Designing a minibinder against ribosomal protein uL10

A phenylalanine, the only aromatic residue in the site, projects from a long, largely hydrophobic helix of our target, large ribosomal subunit protein uL10 from Candidatus Tectomicrobia. The starting minibinder lays two helices along this surface. Every structure here is computed, and every effect on binding comes from a prediction of the interface, not from an experiment.

Target sequence (possibly a single domain): MADKAETVAALHAKFGAVKGAVVSDYRGLNVQEMSTLRKRLREVEVELHVVKNTLARRAAAETDFERIAESFVGPTSIAFTEGDVVAMAKVMTEYAKSEPKLEIRAGLAEGQALTPEQVAALAELPPREVLLAQALGSLKSPMSGLVGVLQGVVRQFVYVLNAIQQEKENQSS

Starting design: SGPLRVLAEYGRELLEILREIMREVEREYRREGIPEEALEEMKRELREIYEEVERNYRRVMRLLAAQ

Co-folded model of the target and the binder:
């Protein structure tokens, strides 16, 4: 059995290495549901870890995760990515829609705390790989399809920007 | 501000992807022998899309600068 110091050290190293994270409450999810979530996250190179809150709070010291450490209450899981934060946000948000027992508590991106609403806003963007596949796939159909796909992406970008701006204004009053 | 920085990087990448798409469209149209008038119309539509992304990317950068 690894001792608590080893667990904290490993988690602390993880907290220092990642570009983004999503903290969620997994209360009520069964083993099958958790396995499904892990599989979907693995497809976008995101790790999911169930953590003990006291150890996670210790590990967060002197990392950007201090900004979201208050979310380490109750049954806690953390999704970690060293890559595409949008892809992670999308998987987590879509899963929570289909399995409402999973509740997103907070996120972290580029060293900054995200509210659950901001995580959901980022999830509305197509991931880069999806965007390229859609655009290149449209080249084999009437070119009006390409314009339509790209216009849709732009509308999503603008929608997300407006949502983030609105939420920022609400927080600043 | 974290979400704005993610959006800024996304916007920059989107502009790069659009430039790549514009080049690939021109290559494919010429390879398929599509008339120049149709190519120019497609280029104009793609440029309009590019400019809309660019305007909104500038919005993101202004919001970041105001922090």
């Amino acid at each position: 059995m690894a001792d608590k110091a080893e667990t904290v050290a490993a988690l602390h190293a993880k907290f220092g290495a990642v570009k983004g994270a999503v903290v969620s409450d997994y209360r009520g999810l069964n083993v099958q549901e958790m396995s499904t979530l892990r599989k979907r996250l693995r497809e976008v190179e995101v790790e999911l870890h169930v953590v003990k809150n006291t150890l996670a709070r210790r590990a967060a010291a002197e990392t950007d995760f201090e900004r979201i450490a208050e979310s380490f209450v109750g049954p806690t899981s953390i999704a970690f990515t060293e890559g595409d934060v949008v892809a992670m946000a999308k998987v987590m948000t879509e899963y929570a829609k289909s399995e409402p027992k999973l509740e997103i508590r907070a996120g972290l991106a580029e060293g900054q705390a995200l509210t659950p609403e901001q995580v959901a806003a980022l999830a509305e963007l197509p991931p880069r790989e999806v965007l390229l596949a859609q655009a290149l796939g449209s080249l084999k159909s009437p070119m009006s399809g390409l314009v339509g796909v790209l216009q849709g992406v732009v509308r999503q970008f603008v929608y997300v920007l407006n949502a983030i701006q609105q939420e920022k204004e609400n927080q600043s009053s | 501000s974290g979400p704005l920085r993610v959006l800024a990087e996304y916007g920059r990448e989107l502009l790069e992807i659009l430039r790549e798409i514009m080049r690939e469209v021109e290559r494919e149209y010429r390879r398929e022998g599509i008339p120049e008038e149709a190519l120019e119309e497609m280029k104009r539509e793609l440029r309009e899309i590019y400019e809309e992304v660019e305007r909104n990317y500038r919005r993101v950068m202004r919001l970041l600068a105001a922090q």

That phenylalanine is F157. The binder ends at position 67, so higher numbers always belong to the target, and lower ones are the binder's unless stated otherwise. Each candidate is made from, and compared with, the best design so far.

Candidate 1. The edits are R5->G and M61->E. R5, on the first helix, only grazes the target's E110 and Q112, while M61, on the second, has no lasting contact. Predicted binding is essentially unchanged, and the starting design stays. Neither new residue engages the target, which suggests that these positions contribute little.

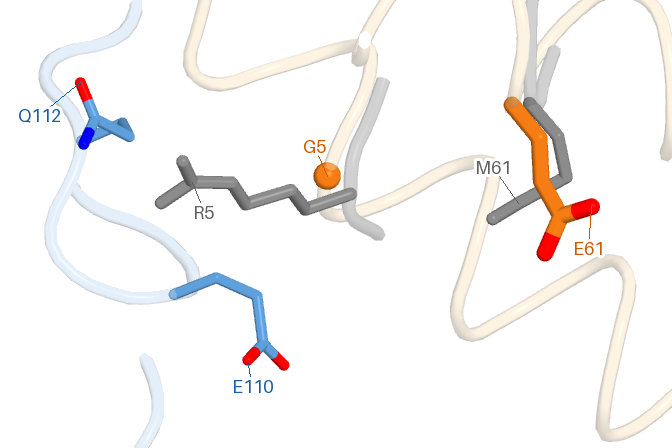
The R5->G and M61->E edits with target E110 and Q112, with old side chains in gray, new ones in orange and target residues in blue. In every panel, a dashed line is a polar contact in that particular model; the text follows the consensus of the predictions, so the two can differ.

Candidate 2. This combines I17->D, E28->Q, E48->A and V60->I. I17 lies against L131 and L132, V60 meets L161, and neither glutamate holds a contact. The candidate comes out ahead in the prediction, and all four edits are carried forward. D17 trades hydrophobic packing for a salt bridge with R128, Q28 reaches L139, and the longer I60 adds F157, while A48 stays clear of the target. Both charge pairing and fuller packing could help, but no edit can be credited alone.

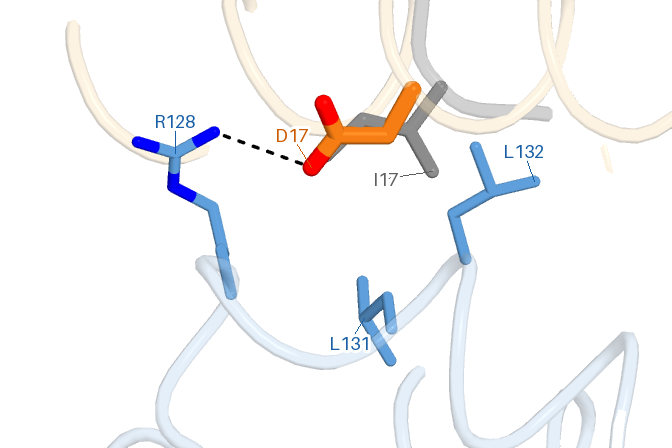
The I17->D edit with target R128, L131 and L132.

Candidate 3. P3->E changes a proline that sits against L114, Q118 and I164, and D17->V changes the aspartate paired with R128. The pair is predicted to weaken binding and is dropped. E3 forms a salt bridge with K168 but leaves L114 and Q118. V17 touches R128 and L132, while the binder's E16 takes over the salt bridge. The cost may lie in placing a charge in a partly hydrophobic spot, or in E16 being a poorer partner for R128.

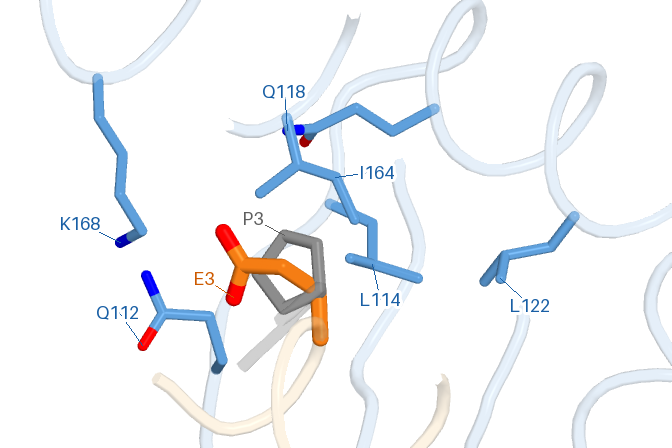
The P3->E edit with target Q112, L114, Q118, L122, I164 and K168.

Candidate 4. P3->A changes the same proline, alongside G11->A at a glycine that just brushes F157. The result is a predicted gain, and both edits are kept. A3 retains Q118 and I164, A11 sets its methyl group against F157, and the binder's N56 regains contact with that ring. Alanine also favors a helix more than glycine does, which may help, though the two edits' shares are unknown.

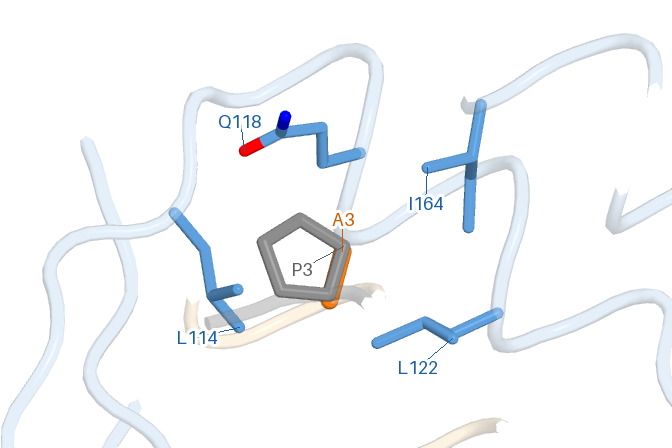
The P3->A edit with target L114, Q118, L122 and I164.

Candidate 5. The edits are S1->Y, L7->N, L63->N and Q67->H. L7 nestles among L122, L125, F157, L161 and I164, L63 rests on Q165, and the terminal S1 and Q67 only skim the target near K168. Predicted binding is far weaker, and the candidate is discarded. The model cannot place the binder reliably, so there are no new contacts to read. A polar amide in L7's hydrophobic pocket is the natural suspect, although the other edits may contribute.

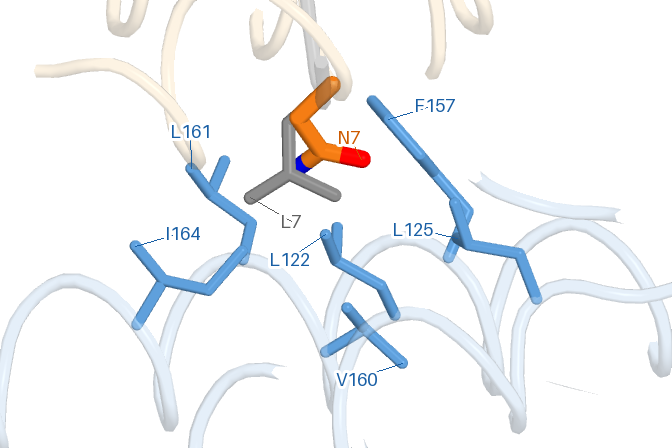
The L7->N edit with target L122, L125, F157, V160, L161 and I164.

Candidate 6. Here E9->R is paired with Q67->E. E9 forms a salt bridge with the target's K19 but also lies near the like-charged E110, and Q67 lightly touches K168. These edits are expected to enhance affinity, and both go forward. R9 gives up K19 to pair with E110, and E67 pairs with K168. Better charge matching at the edge of the site is the likely explanation, with either or both responsible.

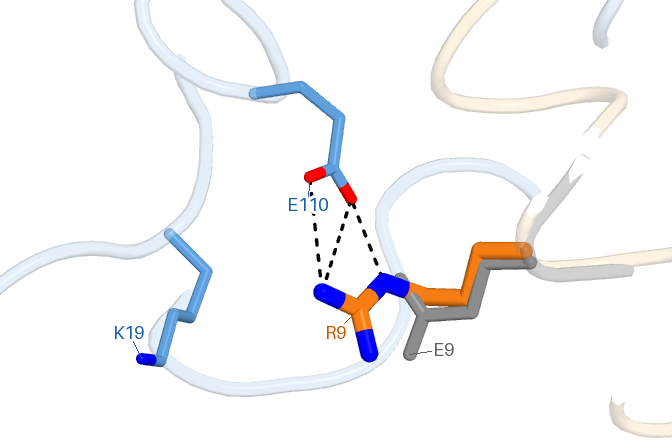
The E9->R edit with target K19 and E110.

Candidate 7. E13->D shortens a side chain that lies along R128 and forms a salt bridge with it, while L15->R alters one with no regular target contact. The prediction shows no real difference, so neither is adopted. D13 preserves the salt bridge and R15 finds no partner. Either acid apparently can serve at position 13.

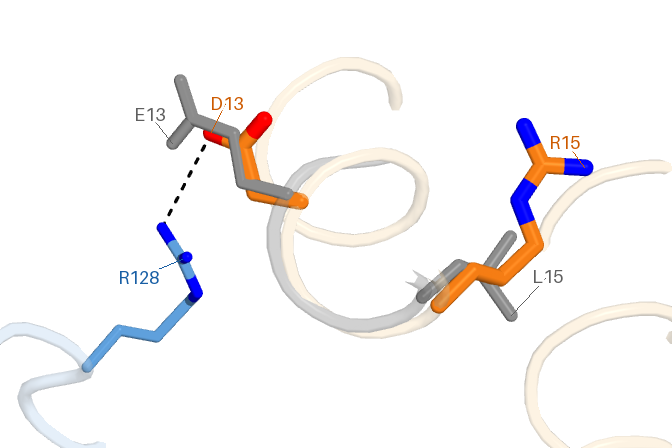
The E13->D and L15->R edits with target R128.

Candidate 8. The edits are L4->H and Y10->L. L4 contacts I164 and K168. Y10 lies among L125, P126, R128 and F157, and hydrogen-bonds to the backbone of P126. A large predicted loss follows, and the edits are set aside. No dependable binding arrangement emerges. Leucine can supply neither tyrosine's broad ring nor its hydroxyl, a plausible cause, but the more polar histidine at position 4 could also matter.

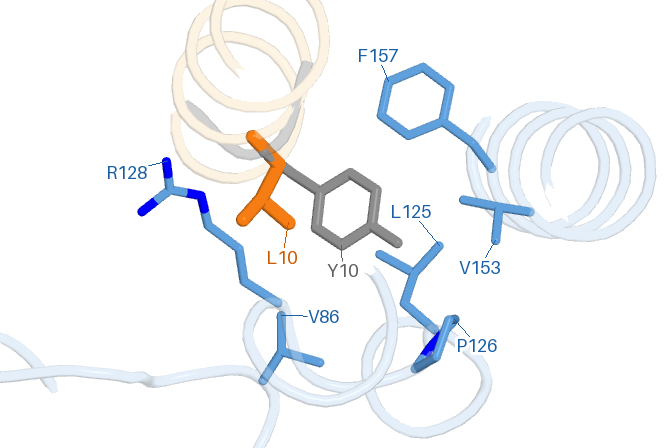
The Y10->L edit with target V86, L125, P126, R128, V153 and F157.

Candidate 9. A11->S changes the alanine against F157, and M42->Q changes a second-helix methionine lying on M143 and V147. The candidate comes out level in the prediction and is not taken up. S11 only brushes F157, and Q42 makes faint contact with S144 and V147. Since both contacts loosen without evident cost, neither original side chain seems essential.

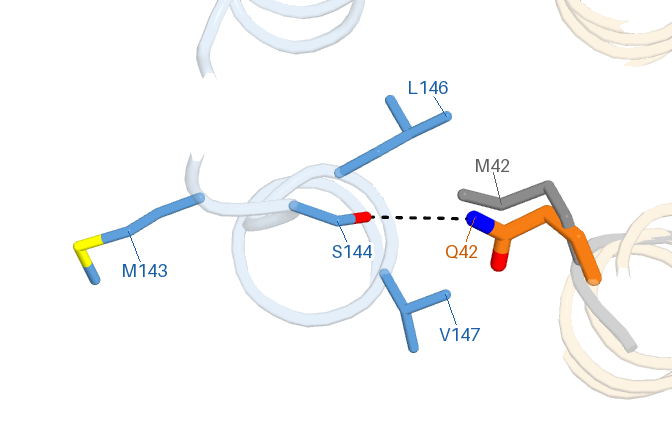
The M42->Q edit with target M143, S144, L146 and V147.

Candidate 10. A11->G removes the methyl group beside F157, and L46->Y enlarges a residue that hardly reaches L150. Predicted binding holds about steady, and the best design so far stands. Y46 spreads over L146, V147 and L150, while G11 keeps only a faint contact with F157 and N56 loses its own. A gain and a loss may cancel, or both edits may matter little.

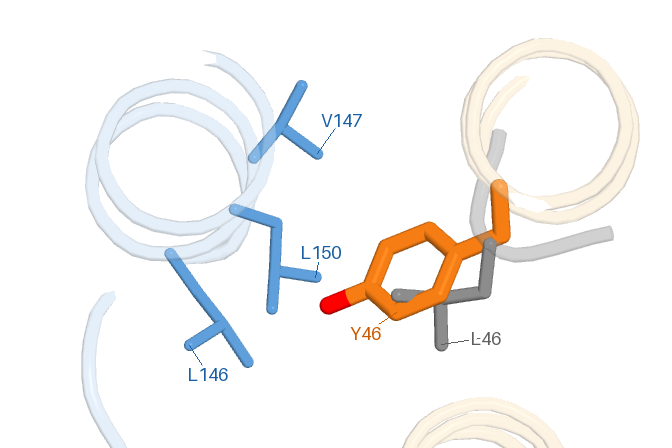
The L46->Y edit with target L146, V147 and L150.

Candidate 11. Q28->Y replaces a glutamine touching L136 and L139, and M42->F replaces the methionine on M143 and V147. Together they are predicted to strengthen binding, and both are retained. Y28 lies on L139, as the binder's V25 now does too, and F42 adds L146 to the methionine's contacts. Broad, rigid rings may cover this hydrophobic end of the site better than flexible chains, though neither edit is tested alone.

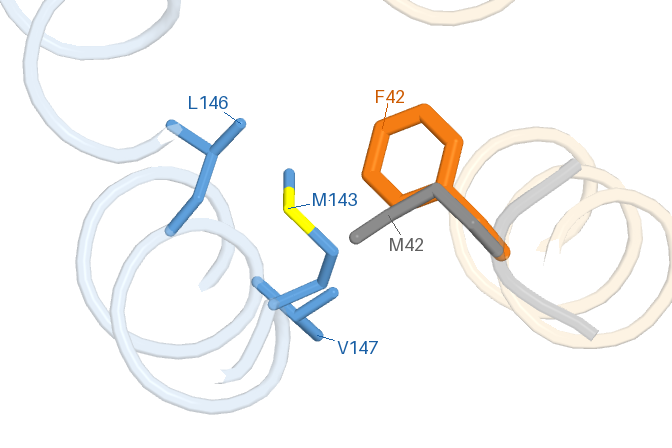
The M42->F edit with target M143, L146 and V147.

Candidate 12. This one makes E13->D, Y28->E, E45->Q and R58->E. E13 pairs with R128, Y28 touches L139, E45 touches V147, and R58 has no persistent contact. It comes out behind in the prediction and is rejected. The new residues keep the same partners, so the contacts offer little explanation. Because D13 was tolerated in candidate 7, suspicion falls elsewhere, perhaps on exchanging a ring for a charge beside the nonpolar L139.

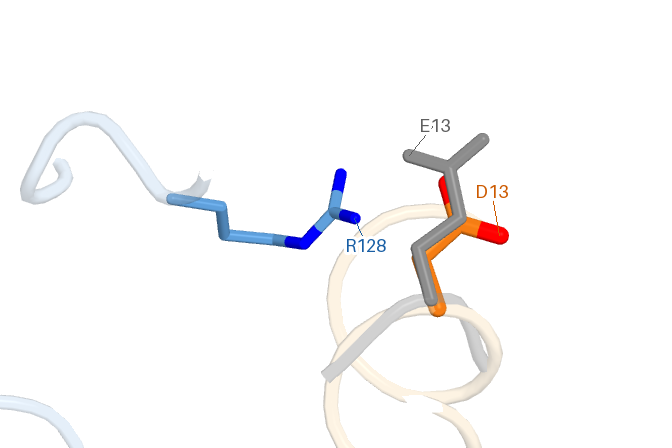
The E13->D edit with target R128.

Candidate 13. A3->S adds a hydroxyl beside Q118 and I164, while Y10->F removes the one that bonds to the backbone of P126. The edits are expected to reduce affinity and are not kept. S3 holds alanine's contacts and adds L122. F10 keeps all of tyrosine's neighbors but lacks the hydrogen bond. That missing bond is a likely cause, consistent with candidate 8, although a polar serine near L122 may share the blame.

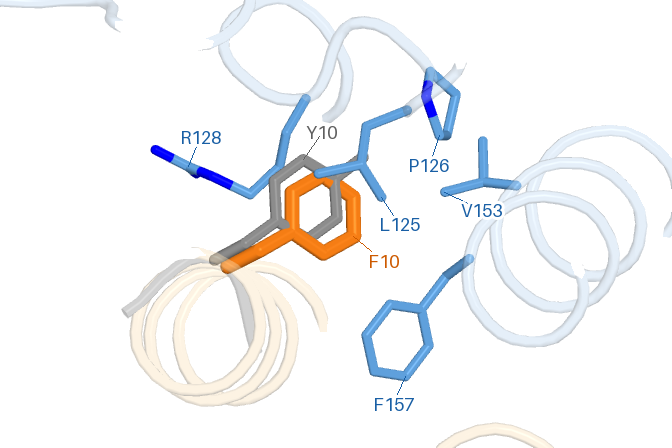
The Y10->F edit with target L125, P126, R128, V153 and F157.

Candidate 14. F42->L acts on the ring covering M143, L146 and V147, and N56->V on an asparagine touching F157 and L161. Predicted binding is weaker, so the best design so far is unchanged. L42 no longer reaches V147, V56 loses L161, and the binder's Y29 loses M143. Thinner coverage of the long target helix may be responsible, and valine is also a poor helix former.

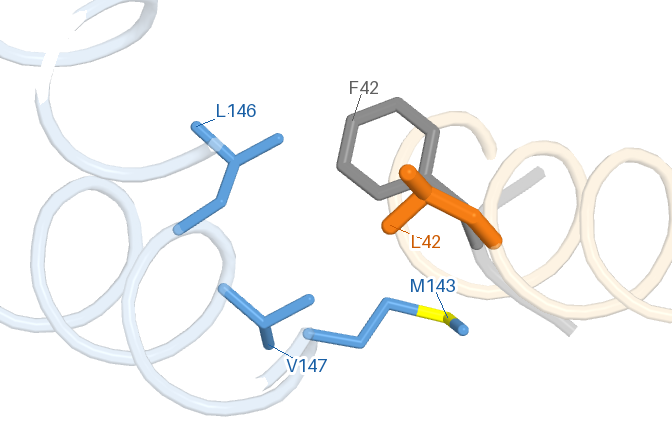
The F42->L edit with target M143, L146 and V147.

Candidate 15. The edits are L18->Q, at a leucine resting on L150, and E52->D, at a glutamate against V154. The candidate falls far behind in the prediction and is abandoned. D52 still touches V154, but Q18 no longer engages the target, and the binder's L14 loses V153. A polar residue at position 18 probably disrupts the hydrophobic middle of the interface, though an effect of D52 cannot be excluded.

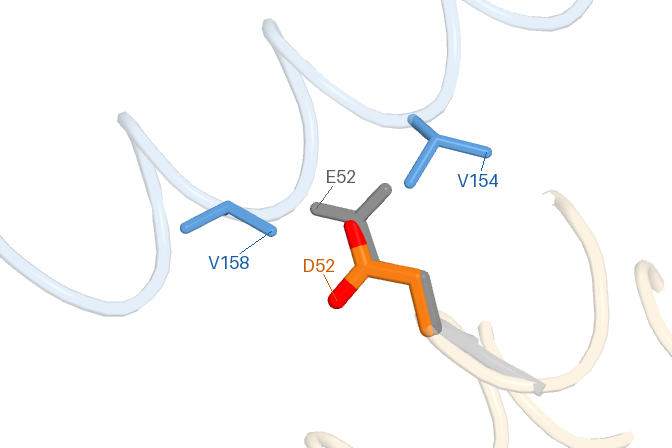
The E52->D edit with target V154 and V158.

Candidate 16. L7->A shrinks the leucine in the pocket between L122, L125, F157, L161 and I164. R59->E reverses the charge of an arginine that lies on L161 and hydrogen-bonds to N162 and Q165. The outcome is a predicted loss, and neither edit is kept. A7 only grazes F157 and I164, and E59 retains just a slight touch of Q165. An underfilled pocket and the lost hydrogen bonds are both plausible causes.

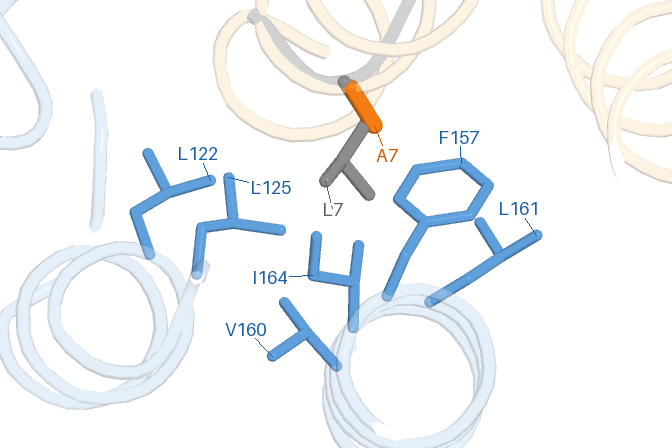
The L7->A edit with target L122, L125, F157, V160, L161 and I164.

The best design overall is candidate 11, with a confidently modelled interface and far stronger predicted binding than the start. It carries P3->A, E9->R, G11->A, I17->D, E28->Y (by way of glutamine), M42->F, E48->A, V60->I and Q67->E.

Final design: SGALRVLARYARELLEDLREIMREVERYYRREGIPEEALEEFKRELRAIYEEVERNYRRIMRLLAAE

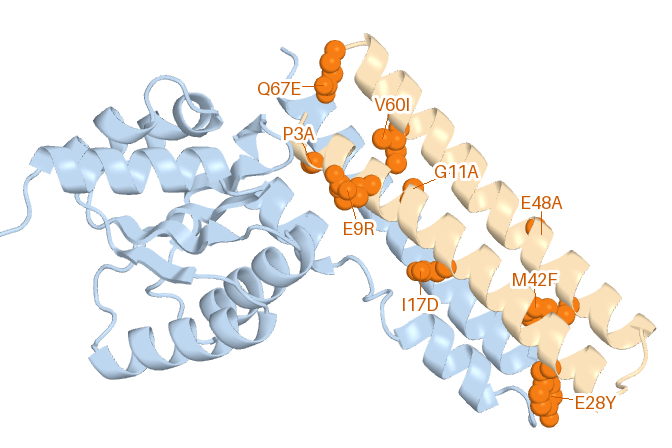
The final complex, with the target in pale blue, the binder in pale orange and side chains that differ from the start as orange spheres.

What does this target want from a binder? Edits always came in groups, so the preferences are inferences, but the predictions favor a continuous hydrophobic face along the target's long helix. Binder L7 fills the pocket beside F157, I60 covers F157 and L161, and L18 meets L150. Position 10 suits tyrosine, with its ring for packing and its hydroxyl for the P126 backbone. Aromatic side chains at 28 and 42 are favored over the patch from L139 to V147, and alanine suits position 3.

Around that face, the predictions favor complementary charges: acids at binder positions 13 and 17 for R128, arginine at 9 for E110, and glutamate at 67 for K168. R59 is worth keeping for its hydrogen bonds to N162 and Q165, while positions 5, 15 and 61 appear permissive, as does 11 among small residues. The changes to avoid are polar side chains at 7 or 18, shrinking L7, and taking away Y10's ring or hydroxyl.